Designing a minibinder against a Streptomyces peptidoglycan-binding protein

The binder covered one face of a helix, and the neighbouring loops, on a peptidoglycan-binding protein from an unclassified Streptomyces. The target sequence may represent a single domain of that protein. All structures and effects described here came from computation, and none from experiment.

Target sequence: MRKPPTAGPSEQRPPEGVTAAVLRRGDSGPEVTELEARLRAVGIYPGREDGRFDRTLQYALTTYQVTRGASDEHGVYGADTRTKLEGETPQLG

Starting binder, 87 residues: KKKKKKLSKKQKKRLEKERKKLKKAFYEQVKKEHPDFFKYVLEDGDGDGDEDEKKLYKKMKKKFKEQVDKRVDRAIEELEEELEEEE

Predicted complex (target, then binder):
């Protein structure tokens, strides 16, 4: 008897349980929507929260990273940026 | 608790010059590391993007300026405190 595929999506993704997802230009989904909401909450992101990591979001993220001294590659939502932004916006979870 | 000392006119002018220098450094960092962002958003976009995109970039330019000003203000306040602590 083969083990049935009982995990969520049937697609094999990078091991997200090992590291928090890194978001970059071209990504989409609820984690991108959350990023947009957090950057709006700190007064930087003026665009729509459409869950698409487009050029506008990339520029907003760069603004945050430059002015906060984040160590991640600018325009890429990595671990240091996430820690700083989540710390600044605890109400959003 | 340190008592704030009154800065001289010369020290205030130096702080103003350091403020301008620090603001320029933020803009040059973006120009160096993100030339498209600098060119299309901060320098007054010269592409032909649609009107909605240009309005959004104008808002982003304003937000960037506000964030840089806040960060610079904090740094200058720290420098001001250091000047006040010198004997």
């Amino acid at each position: 008897m083969r083990k049935p595929p009982t995990a969520g999506p049937s697609e094999q993704r990078p091991p997200e349980g090992v590291t928090a997802a890194v978001l970059r230009r071209g990504d989409s989904g609820p984690e991108v929507t959350e990023l947009e909401a957090r950057l709006r909450a700190v007064g930087i992101y003026p665009g729509r929260e459409d869950g698409r990591f487009d050029r506008t979001l990339q520029y907003a993220l760069t603004t945050y990273q430059v002015t906060r001294g984040a160590s991640d590659e600018h325009g890429v939502y990595g671990a240091d940026t996430r820690t700083k932004l989540e710390g600044e916006t605890p109400q959003l979870g | 608790k340190k008592k704030k000392k009154k800065l001289s006119k010369k020290q205030k002018k130096r702080l103003e010059k350091e403020r301008k220098k620090l603001k320029k450094a933020f803009y040059e960092q973006v120009k160096k590391e993100h030339p498209d962002f600098f060119k299309y958003v901060l320098e007054d976009g010269d592409g032909d993007g649609d009107e909605d995109e240009k309005k959004l970039y104008k808002k982003m330019k304003k937000k960037f300026k506000e964030q840089v000003d806040k960060r610079v203000d904090r740094a200058i306040e720290e420098l001001e405190e250091e000047l006040e602590e010198e004997e």

The covered surface comprised the target's helix from Arg55 to Arg68, a loop carrying Gly43, Ile44 and Pro46, and another carrying His74. The binder met it with three helices, and with His34 in the loop between the first two. Each variant was made from, and compared with, the best design so far.

Variant 1. Changing binder Leu56 to Phe and Lys63 to Phe was predicted to be strongly deleterious. In helix 3, Leu56 had rested on target Pro46, and Lys63 on target Gly43 and Ile44. The variant could not be placed reliably on the target, so its contacts were unknown. Two rings may have been too bulky for this loop, but neither could be blamed individually.

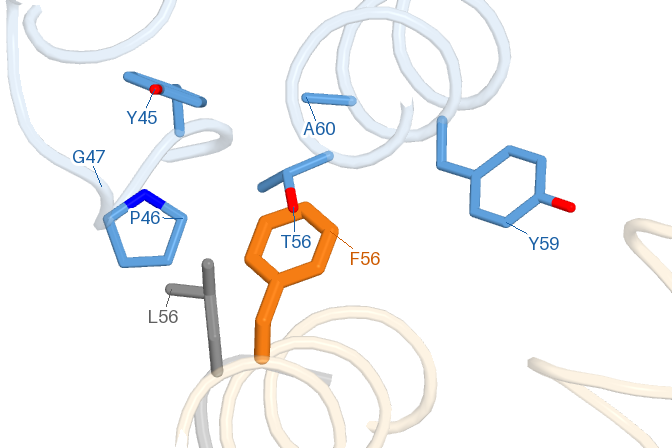
Leu56 to Phe near target Pro46, Thr56 and Tyr59, with the old side chain in gray, the new one in orange and target residues in blue. Throughout, dashed lines are the polar contacts of just the one model drawn; a bond that most other predictions lack is treated as absent in the text.

Variant 2. With binder Val41 to Asp and Gln67 to Ala, predicted binding was much weaker. Val41, in helix 2, had lain against target Tyr59, whereas Asp only grazed target Arg55. Gln67, in helix 3, had touched target Ile44, Thr63 and Thr67 and hydrogen-bonded to Arg68; Ala kept only Thr67. A charge replacing a nonpolar contact and the loss of a long polar side chain could both have contributed.

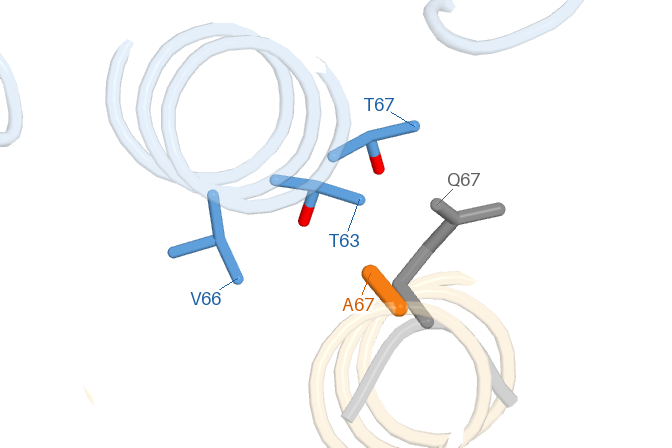
Gln67 to Ala near target Thr63, Val66 and Thr67, with the old binder laid onto the new pose.

Variant 3. Binder Phe26 to Met was predicted to boost binding. From helix 1, Phe had touched only target Val66, while Met reached both Val66 and Thr67. Binder Gln29 and Glu33 also settled against target His74, and binder His34 gained contact with target Gln58 while losing a hydrogen bond to His74. A flexible nonpolar chain probably fitted the end of the target helix better than a rigid ring. This became the best design so far.

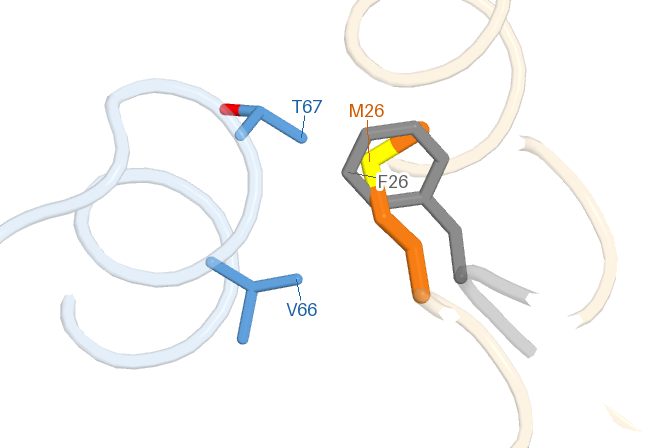
Phe26 to Met beside target Val66 and Thr67.

Variant 4. The pair of binder Met26 to Ile and Gln67 to Asn was predicted to bind far worse. Ile made no lasting contact with the target, and binder Gln29 and Glu33 came away from target His74. Asn kept target Thr67 and the hydrogen bond to Arg68, but lost Ile44 and Thr63. Both substitutions preserved the general chemistry while shortening the side chain, suggesting that reach mattered at one or both positions.

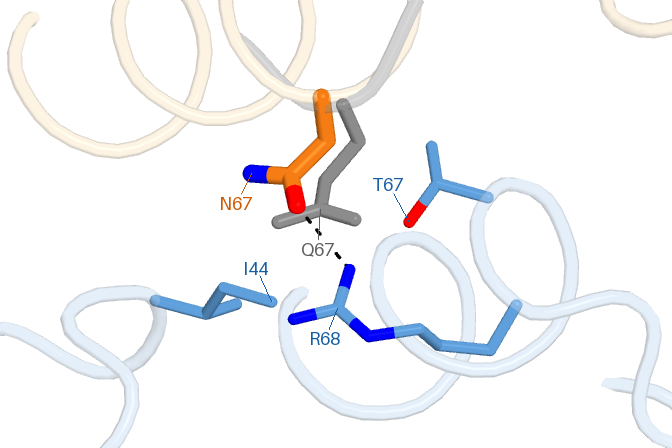
Gln67 to Asn near target Ile44, Thr67 and Arg68, with the old binder laid onto the new pose.

Variant 5. Binder Leu56 to Phe, on its own, was predicted to diminish binding greatly. Phe touched target Pro46 and Thr56, as Leu did in the best design so far. The losses lay elsewhere: binder Gln29 and Glu33 left target His74, and binder His34 left target Gln58. The larger ring may have shifted the binder enough to loosen the other side of the interface.

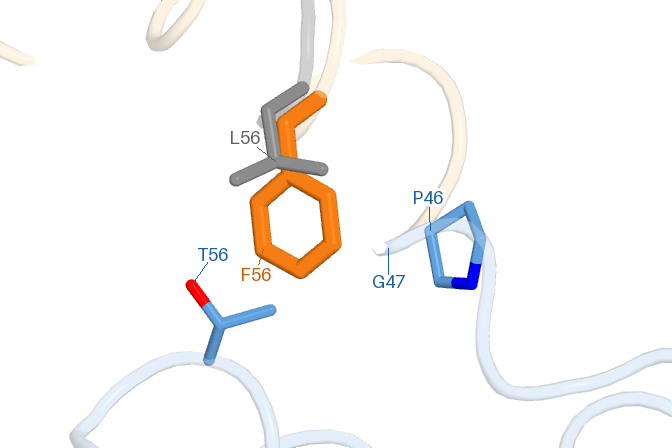
Leu56 to Phe beside target Pro46, Gly47 and Thr56.

Variant 6. Binder Glu33 to Asp was predicted to be neutral. The shorter acid, in helix 1, kept the hydrogen bond to target His74 but no longer lay against that residue. That extra contact apparently counted for little, and Glu33 stayed.

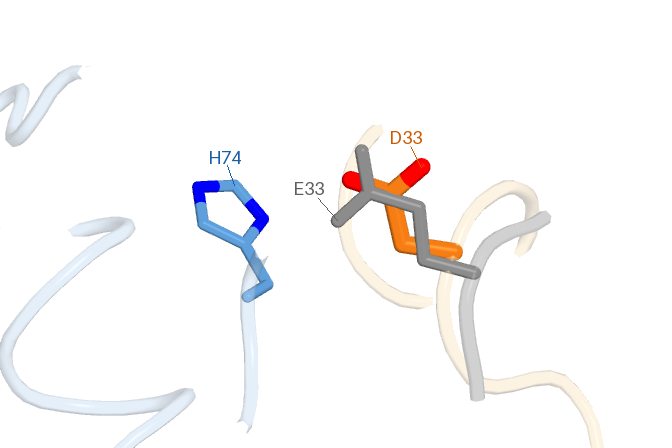
Glu33 to Asp beside target His74.

Variant 7. Substituting binder Leu56 to Met and Val72 to Leu weakened predicted binding. Met kept the contacts with target Pro46 and Thr56, and position 72, in helix 3, had no persistent target contact before or after. The contacts did not explain this result.

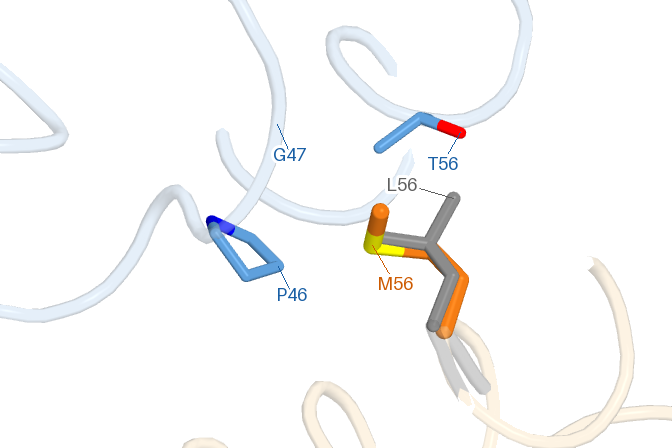
Leu56 to Met beside target Pro46, Gly47 and Thr56.

Variant 8. Binder Val41 to Asp with Phe64 to Met was predicted to be deleterious. Asp again gave up target Tyr59, while Met64, in helix 3, kept target Thr63 and added Tyr59. Other contacts rearranged, with binder His34 losing its hydrogen bond to the backbone of target His74. Both variants containing Asp41 fared poorly, consistent with a need for a nonpolar partner for Tyr59, although neither isolated that substitution.

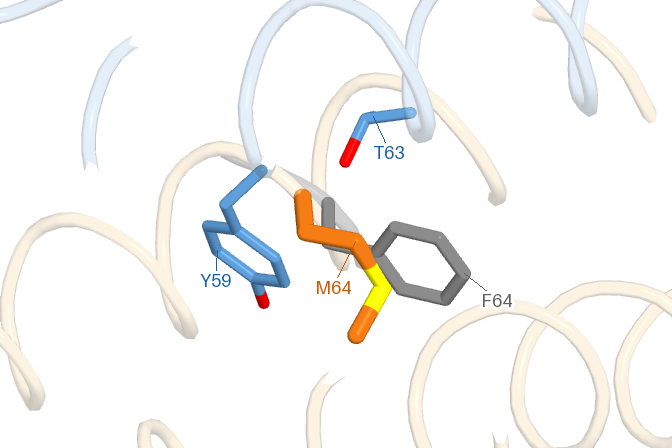
Phe64 to Met beside target Tyr59 and Thr63.

Variant 9. For binder Val68 to Leu, predicted binding was weaker. Either side chain, in helix 3, only brushed target Thr67. However, binder Met26 lost target Val66 and Thr67, and binder Gln29 no longer lay against target His74, though binder His34 gained a hydrogen bond there. The added bulk may have displaced helix 1, showing how a marginal residue could affect the interface indirectly.

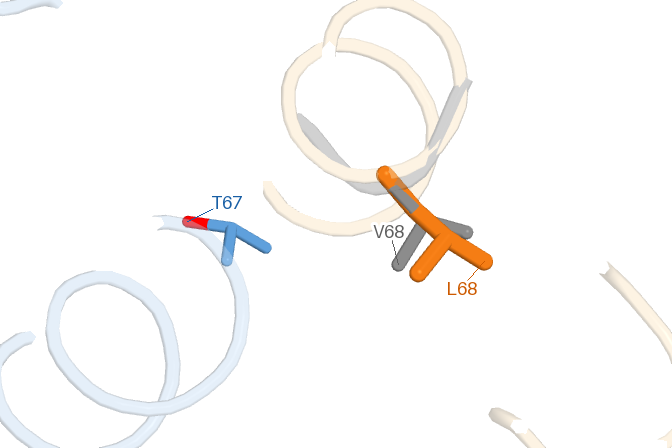
Val68 to Leu near target Thr67.

Variant 10. Together, binder Gln29 to Lys and Asp36 to Glu were predicted to diminish binding. Lys still touched target His74 but lacked the hydrogen bond Gln had made, and binder His34 lost its bond to the His74 backbone. Position 36, in helix 2, stayed peripheral, skimming target Tyr59 and, as Glu, Arg25 too. Poorer hydrogen bonding around His74 was a plausible cause, though the substitutions were not separated.

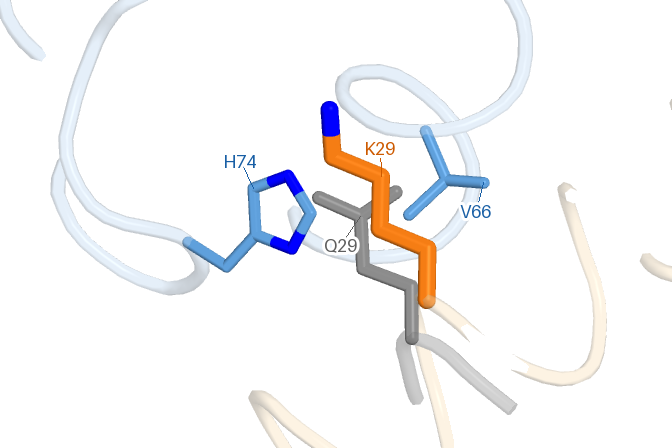
Gln29 to Lys near target Val66 and His74.

Variant 11. Binder Phe37 to Ala was predicted to be highly deleterious. The ring, in helix 2, had spanned target Tyr59 and Thr62, whereas Ala touched only Tyr59. A new contact between binder Tyr57 and target Arg55 did not compensate. Removing the ring probably left a poorly filled space against the middle of the target helix.

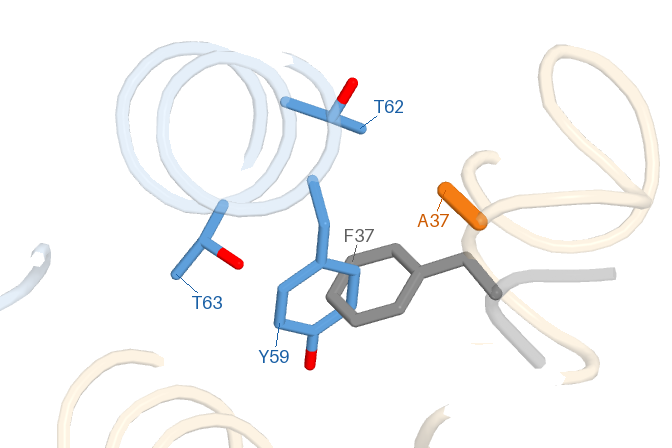
Phe37 to Ala near target Tyr59, Thr62 and Thr63.

Variant 12. Predicted binding fell sharply with binder Phe37 to Ile and Met60 to Gln. Like Ala, Ile kept target Tyr59 but missed Thr62. Met60, in helix 3, had nestled among target Pro46, Thr56, Tyr59 and Ala60; Gln lost Ala60 and gained a hydrogen bond to the Thr56 backbone. One such bond may not repay the cost of placing an amide in largely nonpolar surroundings, but the missing ring could also explain the decline.

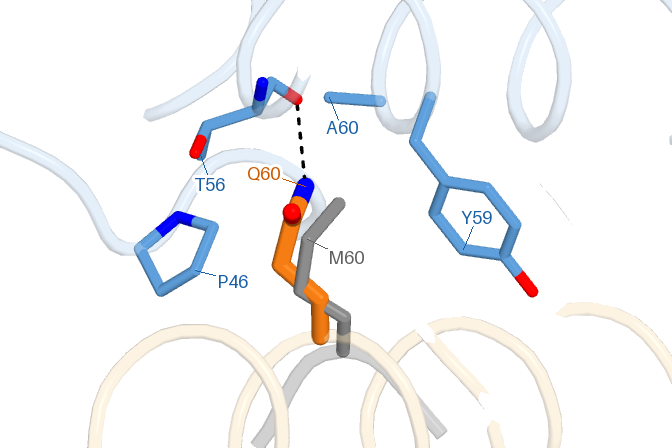
Met60 to Gln among target Pro46, Thr56, Tyr59 and Ala60.

Variant 13. The combination of binder Glu33 to Ala and Lys63 to Ile was predicted to be beneficial. Ala still touched target His74, without the hydrogen bond. Where Lys had lain on target Gly43 and Ile44, Ile met Ile44 and Pro46, a chemically sensible match for two nonpolar side chains. The gain came despite binder Phe37 slipping off target Thr62, and could not be assigned to either substitution alone. Both were carried forward in the new best design so far.

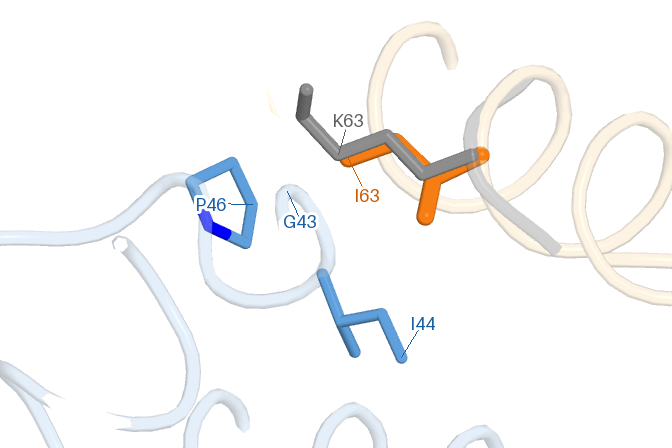
Lys63 to Ile beside target Gly43, Ile44 and Pro46.

Variant 14. A design with binder His34 to Arg and Leu56 to Phe was predicted to bind worse. His34 had hydrogen-bonded to target Thr62 and the His74 backbone; Arg touched Gln58, Thr62 and His74 but made neither bond. Phe moved off target Pro46 to lie against Arg55, Thr56 and Tyr59, and binder Met60 lost target Thr56. New contacts, including a salt bridge from binder Glu53 to target Arg55, apparently did not offset these losses.

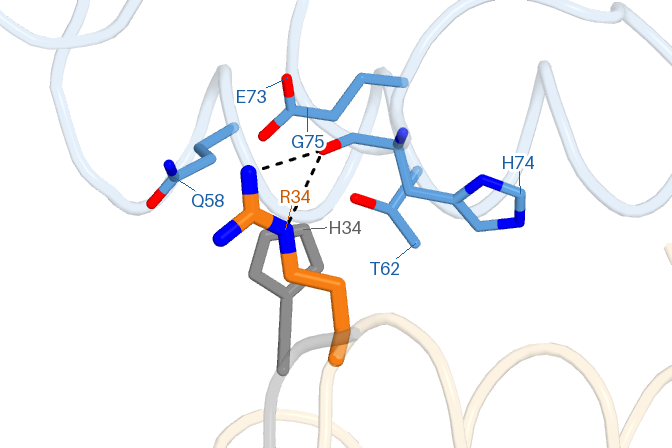
His34 to Arg near target Gln58, Thr62 and His74.

Variant 15. Binder Leu56 to Phe with Arg71 to Gly gave weaker predicted binding. Phe kept target Pro46 and Thr56 and added Gly47. Gly71 lost the contact that Arg had made from helix 3 to target Thr67. Binder Gln67 also left Thr67, and binder His34 lost its bond to the target His74 backbone. Glycine tends to destabilize helices, but Phe56 might have accounted for the result by itself.

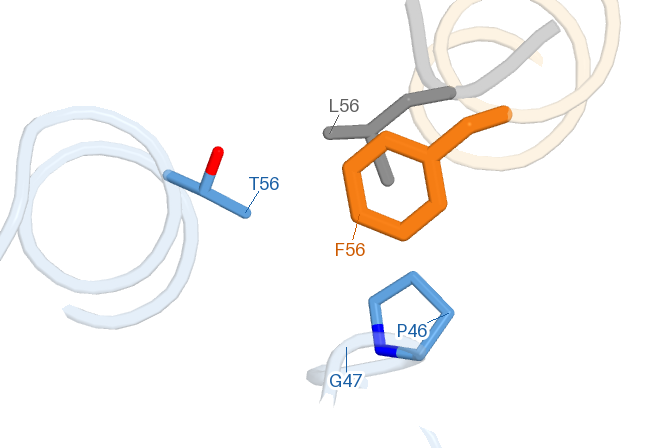
Leu56 to Phe beside target Pro46, Gly47 and Thr56.

Variant 16. Binder Leu56 to Phe, now alone in the design carrying Ala33 and Ile63, was predicted to be deleterious. Phe retained target Thr56 but lost Pro46. Despite a few new contacts, binder Met60 left target Thr56, Val41 left target Tyr59, and His34 lost its bond to the target His74 backbone. As in variant 5, the ring seemed to disturb the fit well beyond its own site.

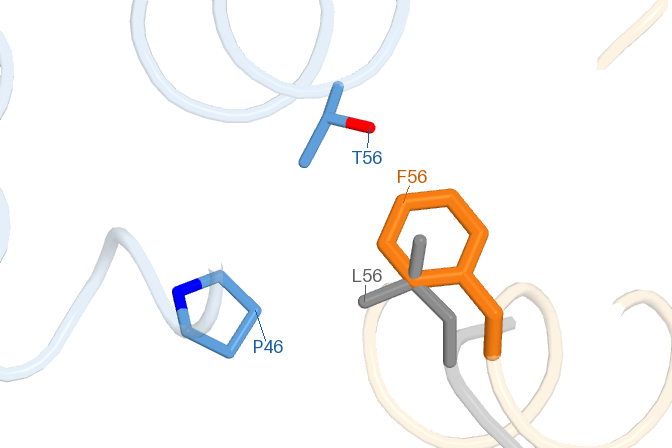
Leu56 to Phe near target Pro46 and Thr56.

Variant 17. With binder Glu87 to Gln, predicted binding was stronger. The substitution removed a negative charge at the binder's C-terminus, where neither residue made lasting contact with the target. Binder Phe37 regained target Thr62, but the contacts did not explain how so remote a substitution helped. It was kept in the best design so far.

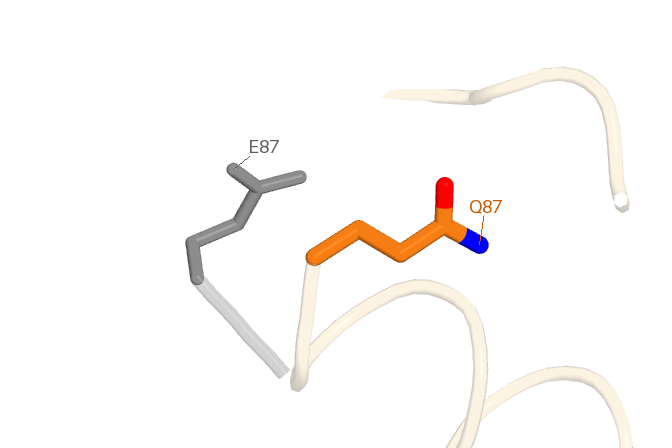
Glu87 to Gln, with the old binder laid onto the new pose and no target residue close enough to be drawn.

Variant 18. Binder His34 to Arg and Leu56 to Phe, added to the Gln87 design, were predicted to diminish binding. Arg formed a hydrogen bond to target Gln58 but gave up those to Thr62 and the His74 backbone. Phe again traded target Pro46 for Arg55 and Tyr59, while binder Met60 lost target Thr56 and binder Gln67 lost target Thr67. Because Arg34 always came with Phe56, its own effect remained uncertain.

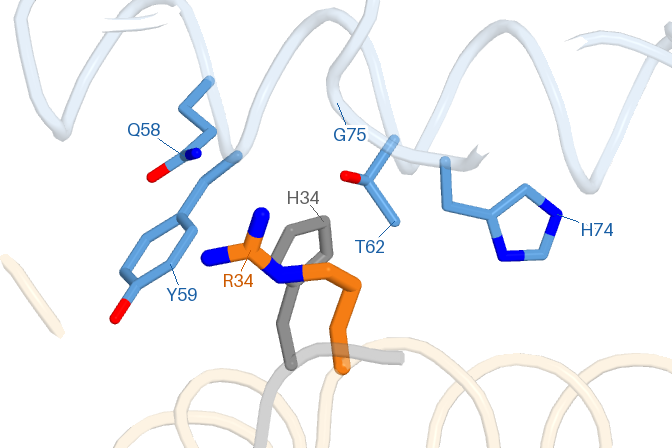
His34 to Arg near target Gln58, Tyr59, Thr62 and His74.

The best design overall was variant 17, which carried Phe26 to Met, Glu33 to Ala, Lys63 to Ile and Glu87 to Gln. It was predicted to bind far better than the starting design, with a confidently modelled interface.

Final binder: KKKKKKLSKKQKKRLEKERKKLKKAMYEQVKKAHPDFFKYVLEDGDGDGDEDEKKLYKKMKKIFKEQVDKRVDRAIEELEEELEEEQ

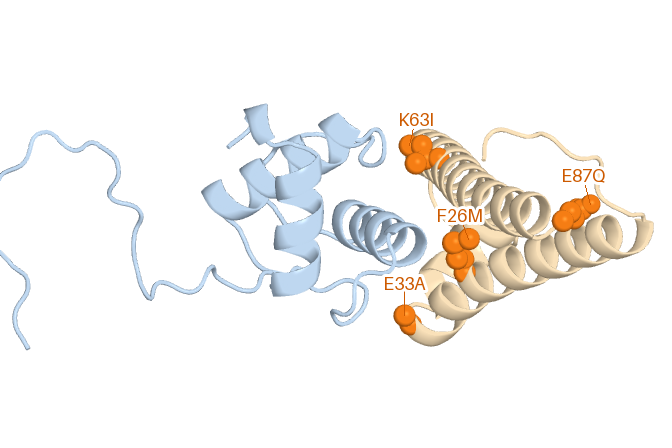
The final complex, with the target in pale blue, the binder in pale orange and the side chains that differ from the start as orange spheres.

For this target, the predictions favored well-fitted nonpolar side chains along the helix and adjoining loop. The clearest evidence supported an aromatic binder Phe37 over target Tyr59 and Thr62, a flexible Met26 at target Val66 and Thr67, and a moderately sized Leu56 at target Pro46 and Thr56. Paired substitutions gave less certain support for nonpolar binder Val41 and Phe64 against the target helix, Met60 between helix and loop, and Ile63 at target Ile44 and Pro46.

With the same caution, the predictions favored polar side chains of suitable length at the edges: binder His34 bonding to target Thr62 and the His74 backbone, Gln29 beside His74, and Gln67 reaching target Arg68. Binder position 33 needed no acid. The predictions argued against a ring at binder position 56, a small residue at 37 and extra bulk at 68, and more tentatively against a charge at 41, a polar residue at 60 and shorter side chains at 26 and 67.